# Mutating a minibinder against a Clostridium acetyltransferase

The target is the 30S ribosomal protein S5 alanine N-acetyltransferase from Clostridium.

Target sequence: MKSTYETERLVLTILDENDSDKVVDYVVRNREFFSQVEPQREDEFYTVDFQTEELRGDFKYIQDRIFLRLWVFNKGNYDKIVGKVTVYNIVPYAFLSCHIGYKSDKDVASKGIMTESVKAGIKIMFEGYGMHRIEAYALPNNKASIRVLEKLGFIYEGMANKFLEVNGKWEDHLHYALINE

Starting binder sequence: SEELKKEMKKFFKITIDHLVYRMTRLSKKEKKELRKAGYEIVNEAFKNENFNDEDFAFLVEKIFSFFRRYR

Predicted structure:
């Protein structure tokens, strides 16, 4: 399994439990930024112990090819995570489908980092995993996320009404898909 | 083939393990019971000697629908 991928400006890589300090820095630094568009996390989430176990589990399920999580760095600065691309619900055989999610660092938002990162994730899933279809959901008010999907050619497929509970409220989500043509 | 069916069954069990693993709101006991329930659904489906691609697609929907209620 290839563990590291390069783009024009970025390196996307699989991390393991030995990298938990980098992940803690990333989630702590971005706590307020992420809370605007995602469920709030308990304080435990921001600890080394929690992130160590998350990375250990991620590594296992990535090896099983049912999950992929790539951490994003600028070329030349491998100490600071600037984004994350996650591929989940990877279903083979009759479906060849998966879902994609992504987050950027607050300091690099709106600089094309996520578009470049998600483009790499799409290529990996279409070419490396043989997927036919990639799906994504976005909150209607998450304009940054929606813009990434639109730039990458995702097609809007409809509203998933009251799709996911976010901070005690069932929120509608926009449903997008990209087909491997 | 028997080998393909074994790989499909393995896929479902690993997927159930991952879905339950992500349910951080649940206690260790609740996670164990939920995995068992998911495994029973899979084991029952694979009692069909003629399990095919249509059965696979149906089981995917059944498993994801079952676990959606615990998100």
């Amino acid at each position: 399994m290839k563990s590291t991928y390069e783009t024009e400006r970025l390196v996307l890589t699989i991390l393991d439990e030995n990298d938990s300090d980098k992940v803690v820095d990333y989630v702590v630094r971005n706590r307020e930024f992420f809370s605007q568009v995602e469920p709030q996390r308990e304080d435990e989430f921001y600890t080394v112990d929690f992130q160590t176990e998350e990375l250990r589990g991620d590594f296992k399920y990535i090896q099983d090819r049912i999950f992929l999580r790539l951490w994003v760095f600028n070329k030349g600065n491998y100490d600071k995570i600037v984004g994350k691309v996650t591929v989940y619900n990877i279903v083979p055989y009759a479906f060849l489908s998966c879902h994609i999610g992504y987050k950027s660092d607050k300091d690099v938002a709106s600089k094309g980092i996520m578009t470049e990162s998600v483009k790499a994730g799409i290529k990996i899933m279409f070419e490396g995993y043989g997927m036919h279809r990639i799906e994504a959901y976005a909150l209607p008010n998450n304009k940054a996320s929606i813009r990434v999907l639109e730039k990458l050619g995702f097609i809007y497929e409809g509203m998933a009404n009251k799709f996911l509970e976010v901070n005690g409220k069932w929120e509608d989500h926009l449903h997008y898909a990209l087909i491997n043509e | 083939s028997e080998e393909l069916k074994k790989e499909m069954k393995k896929f479902f069990k690993i997927t159930i393990d991952h879905l339950v693993y992500r349910m951080t709101r649940l206690s260790k006991k609740e996670k164990k019971e939920l995995r068992k329930a998911g495994y029973e659904i899979v084991n029952e489906a694979f009692k069909n000697e003629n399990f095919n691609d249509e059965d696979f697609a149906f089981l995917v929907e059944k498993i994801f629908s079952f676990f959606r209620r615990y998100r």

All structures and binding effects described here are computed predictions rather than measurements.

## D to Y at position 17

Would D to Y at position 17 improve the starting binder, our first reference?

Prediction: Probably not; it looks worse.

Both side chains rest against target Y61 from the binder's first helix. Tyrosine gains no new partner, and binder I14 loses its own contact with Y61, so the ring may crowd this spot. The reference stays.

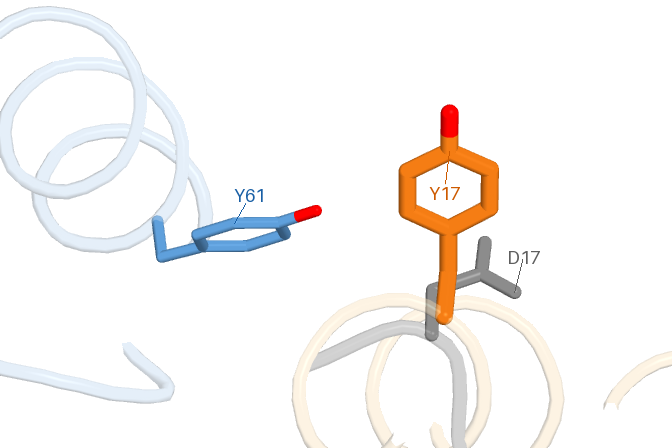
D to Y at position 17 beside target Y61, with the old side chain gray, the new one orange and the target blue. The close-ups each come from a single predicted structure, whose polar contacts are dashed; the text goes by what most predictions agree on, which may be fewer bonds.

## A to V at position 57

Does A to V at position 57 do anything to binding at all?

Prediction: Not really; it is neutral.

This third-helix residue meets target F95 either way. Valine's extra carbons find nothing new, and the reference keeps alanine.

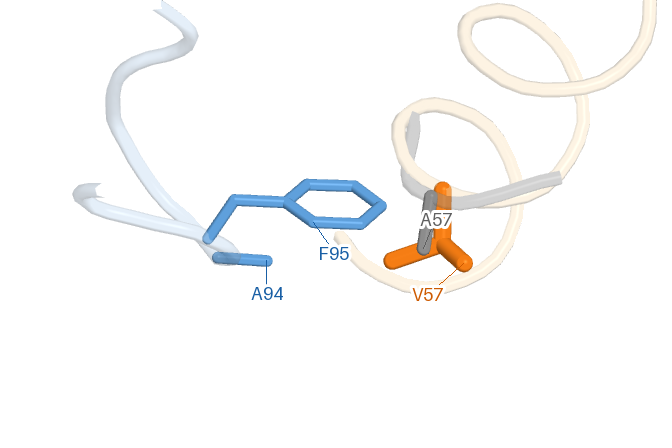
A to V at position 57, with target A94 and F95.

## R to Y at position 22

If the reference acquires R to Y at position 22, which way does binding move?

Prediction: Probably nowhere; it stays flat.

The first-helix arginine sits near target R69, another positive charge. Tyrosine removes that pairing, touches target E54 and hydrogen-bonds to D58. These attractive-looking contacts do not explain the flat result, and the mutation is dropped.

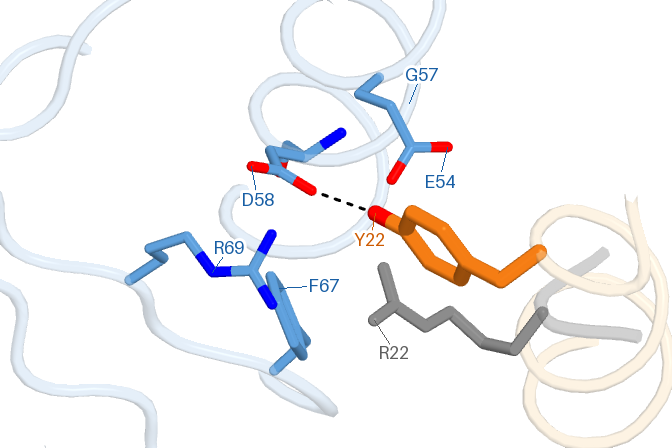
R to Y at position 22, with target E54, D58 and R69.

## F to W at position 11, M to L at position 23

Would F to W at position 11, with M to L at position 23, make a better binder?

Prediction: Probably, yes.

In the first helix, tryptophan keeps phenylalanine's contacts with target V91 and P92 but gives up I66. Loop position 23 has no lasting target contact before or after, while binder D53 gains one with target A94. The broader ring may cover the nonpolar patch better, though neither mutation is tested alone. This candidate becomes the reference.

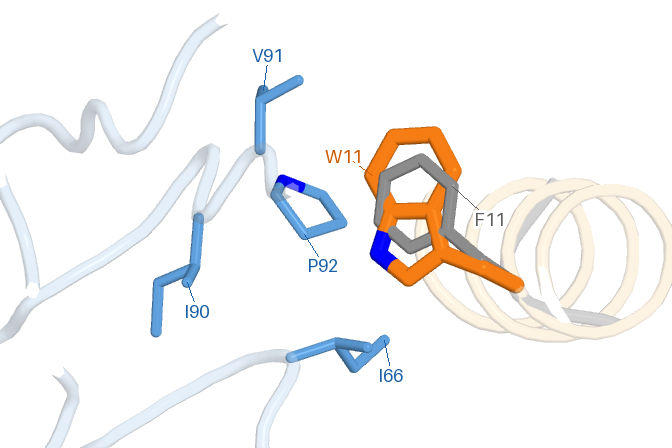
F to W at position 11, with target I66, V91 and P92.

## R to E at position 22

Does R to E at position 22 affect binding at all?

Prediction: Not really; it comes out level.

In the current reference, arginine forms salt bridges with target E54 and D58, still close to R69. Glutamate only grazes target F67. Perhaps the lost attraction and the relieved repulsion cancel. Arginine stays.

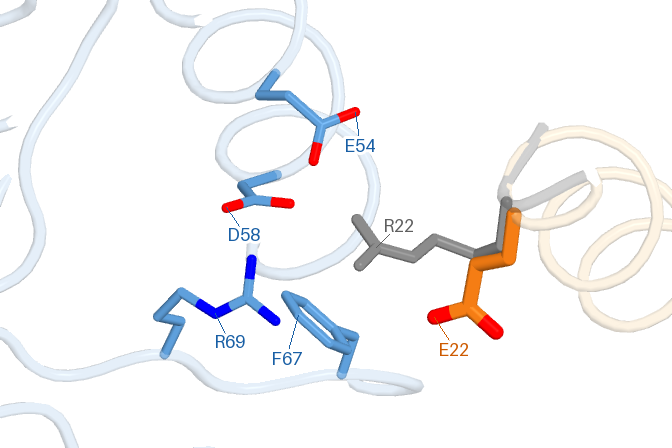
R to E at position 22, with target E54, D58, F67 and R69.

## F to W at position 56

Suppose the reference takes F to W at position 56: where does binding go?

Prediction: Downward, most likely.

From the third helix, phenylalanine nestles against target V91, P92, Y93 and F95. Tryptophan holds P92 and Y93 but loses the others, suggesting that the larger ring fits this loop poorly. We keep phenylalanine.

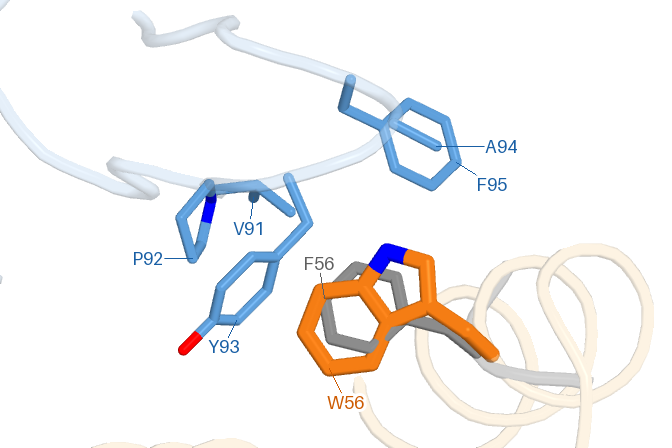
F to W at position 56, with target V91 through F95.

## T to K at position 24, A to V at position 57

Would T to K at position 24, plus A to V at position 57, improve the binder?

Prediction: Probably, yes.

Threonine in the binder's loop has no stable partner, whereas the longer, positive lysine reaches target E54 to form a salt bridge. Binder R22 also gains contact with target F67. Position 57 still meets target F95, and since valine alone looked neutral earlier, lysine is the likelier cause. Both mutations enter the reference.

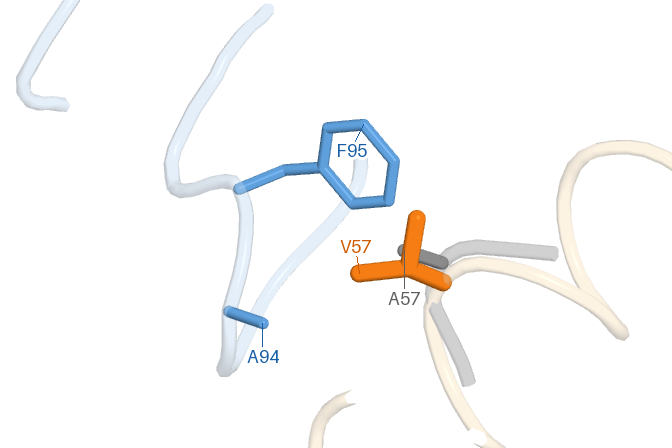
A to V at position 57, with target A94 and F95.

## Y to F at position 21

Does Y to F at position 21 do anything to binding?

Prediction: Yes, it is expected to strengthen it.

This first-helix tyrosine hydrogen-bonds to target E54 and the backbone of E53 while lying against G57 and Y61. Phenylalanine forfeits those bonds but lies against all of these residues, and binder K24 picks up target F50. Possibly the hydroxyl's bonds do not repay the cost of taking it out of water. This is our new reference.

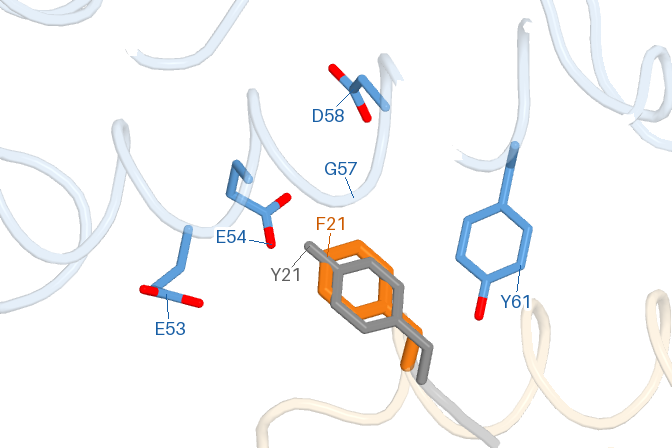
Y to F at position 21, with target E53, E54, G57 and Y61.

## W to Y at position 11

With W to Y at position 11, which direction would binding move?

Prediction: Probably neither up nor down.

Tyrosine keeps target P92, trades V91 for I66 and hydrogen-bonds to the backbone of I90. The two aromatic rings seem to offer comparable fits, and tryptophan remains.

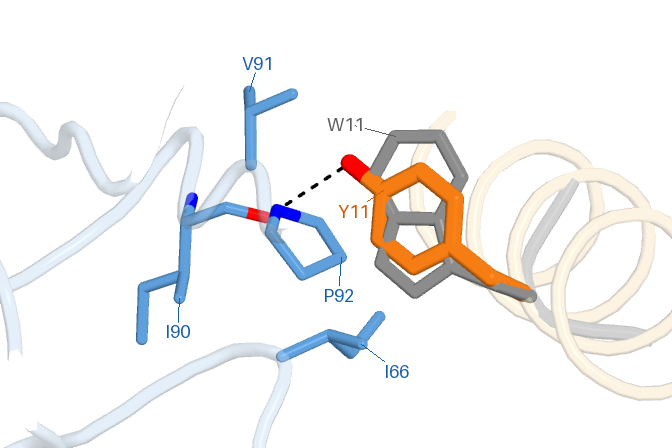
W to Y at position 11, with target I66, I90, V91 and P92.

## I to M at position 14, F to I at position 56

Would I to M at position 14, alongside F to I at position 56, make the binder better?

Prediction: Probably not; it looks worse.

In the first helix, isoleucine touches target Y61, D64 and I66, while methionine retains only D64. At position 56, isoleucine keeps target Y93 and adds A94 but loses V91, P92 and F95. Although binder F64 gains target N89, hydrophobic packing thins at both mutated sites, so either could be responsible. Neither is kept.

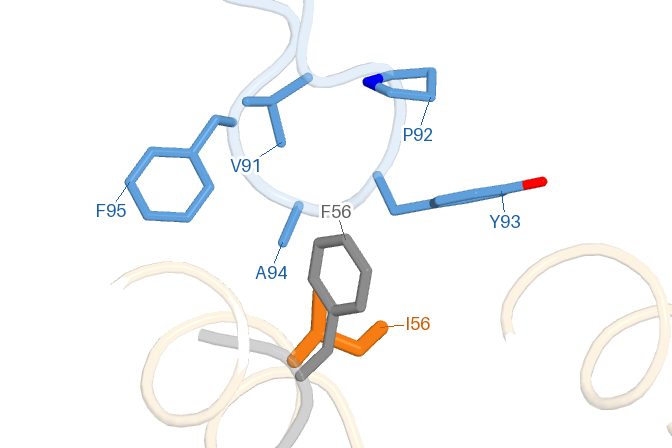
F to I at position 56, with target V91 through F95.

## V to G at position 57

Does V to G at position 57 change binding at all?

Prediction: Not really; it looks neutral.

Without a side chain, glycine only brushes target F95, which implies that valine's contact there contributes little. The reference is unchanged.

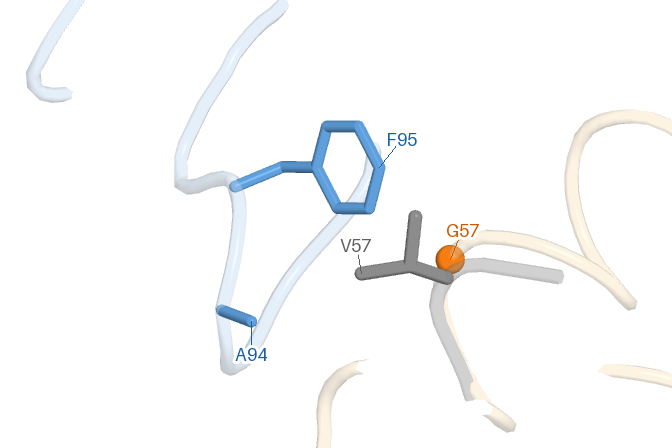
V to G at position 57, with target A94 and F95.

## K to Y at position 24, V to T at position 57

Imagine K to Y at position 24 together with V to T at position 57: which way does binding go?

Prediction: Most likely it stays flat.

Tyrosine preserves the contact with target F50 and replaces the E54 salt bridge with packing and a hydrogen bond. Threonine meets target F95 as valine does. Reaching F50 and E54 may matter more than carrying a charge. We keep the reference.

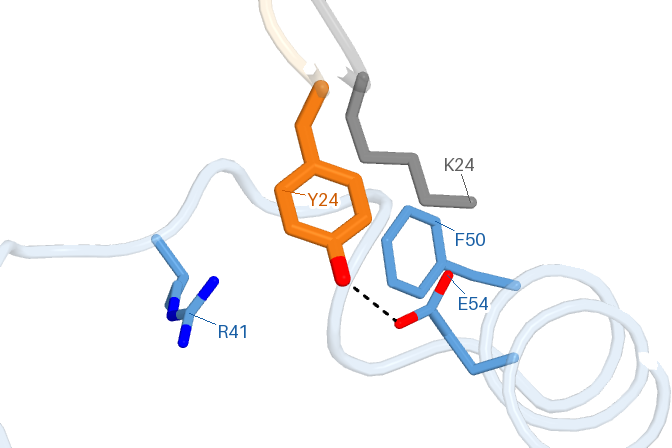
K to Y at position 24, with target R41, F50 and E54.

## E to D at position 7

Would E to D at position 7 give a better binder?

Prediction: Probably not; it looks unchanged.

Either acid in this first-helix position only skims target Y93, so shortening the side chain presumably has little to disturb. Glutamate stays.

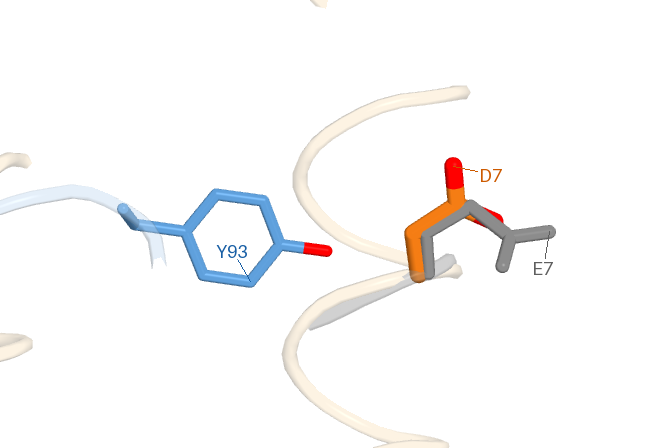
E to D at position 7, with target Y93.

## F to R at position 21, V to M at position 57

Does F to R at position 21, with V to M at position 57, do anything to binding?

Prediction: Yes, it is expected to weaken it greatly.

Arginine still touches target G57 and Y61 and forms salt bridges with E54 and D58. However, binder R22 loses its links to target D58 and F67, and binder D17 loses its backbone hydrogen bond to target Y61. Methionine simply keeps target F95. Given the tolerance of position 57, arginine disrupting its neighbours is the likelier explanation, though it is not tested alone. The candidate is set aside.

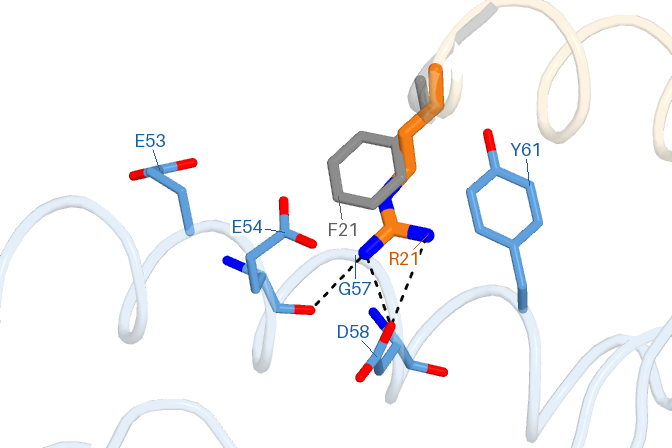
F to R at position 21, with target E54, G57, D58 and Y61.

## V to A at position 57

If the reference takes V to A at position 57, where does binding move?

Prediction: Probably nowhere.

Alanine still reaches target F95. Undoing valine at no apparent cost supports crediting the earlier paired gain to binder K24. Valine nevertheless remains in the reference.

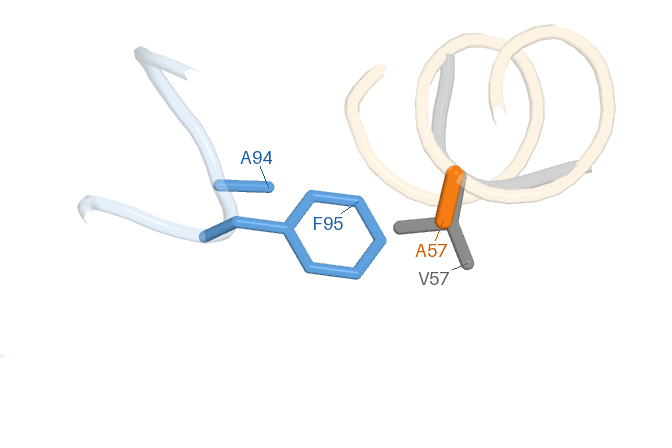
V to A at position 57, with target A94 and F95.

## D to S at position 17

Would D to S at position 17 improve the binder?

Prediction: Probably not; it looks much the same.

Serine retains both the packing and the backbone hydrogen bond with target Y61. Recalling tyrosine's poorer showing, we can infer that small size matters more here than charge. Aspartate stays.

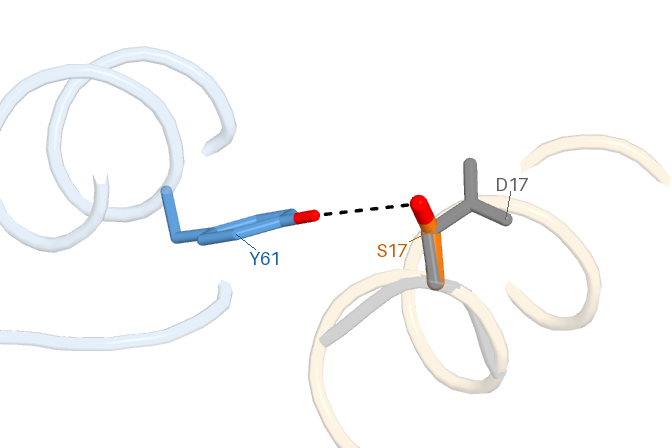
D to S at position 17, with target Y61.

## H to Y at position 18, K to T at position 24

Does H to Y at position 18, combined with K to T at position 24, alter binding?

Prediction: Yes, modelled binding weakens.

Tyrosine matches the first-helix histidine's contacts with target Y61, I66 and F67. Threonine keeps target F50 but loses E54. That loss fits the other results at position 24, although the bulkier ring could also contribute. Neither mutation is kept.

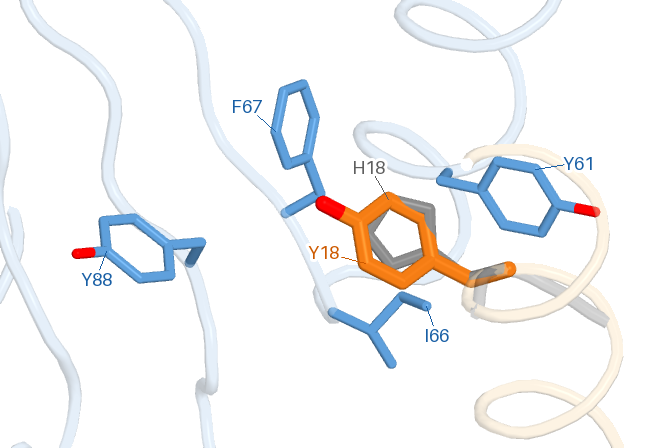
H to Y at position 18, with target Y61, I66, F67 and Y88.

## What does this target want from a binder?

The best design overall is the candidate that introduces Y to F at position 21. It also carries F to W at position 11, M to L at position 23, T to K at position 24 and A to V at position 57. It is predicted to be far better than the start, with a confidently modelled interface.

Final binder sequence: SEELKKEMKKWFKITIDHLVFRLKRLSKKEKKELRKAGYEIVNEAFKNENFNDEDFVFLVEKIFSFFRRYR

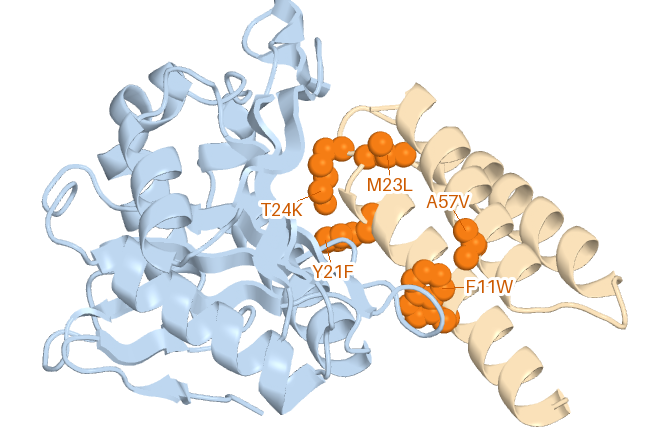
The final complex, with the target pale blue, the binder pale orange and side chains that differ from the start as orange spheres.

Against the target loop from V91 to F95, the predictions favor phenylalanine at binder position 56 and tryptophan or tyrosine at 11. Binder L4, M8, V60 and F64 add nonpolar contacts but are never varied.

Along the target's helix, they favor phenylalanine at binder position 21, a small residue at 17, and a side chain at 24 long enough to engage target F50 and E54, such as lysine or tyrosine. Binder I14 and H18 seem worth keeping, though each is changed only in a pair. Positions 7, 22 and 57 look tolerant.

The predictions argue against tyrosine at 17 and tryptophan at 56 and, with less certainty, against isoleucine at 56 and arginine at 21, despite the salt bridges that arginine offers.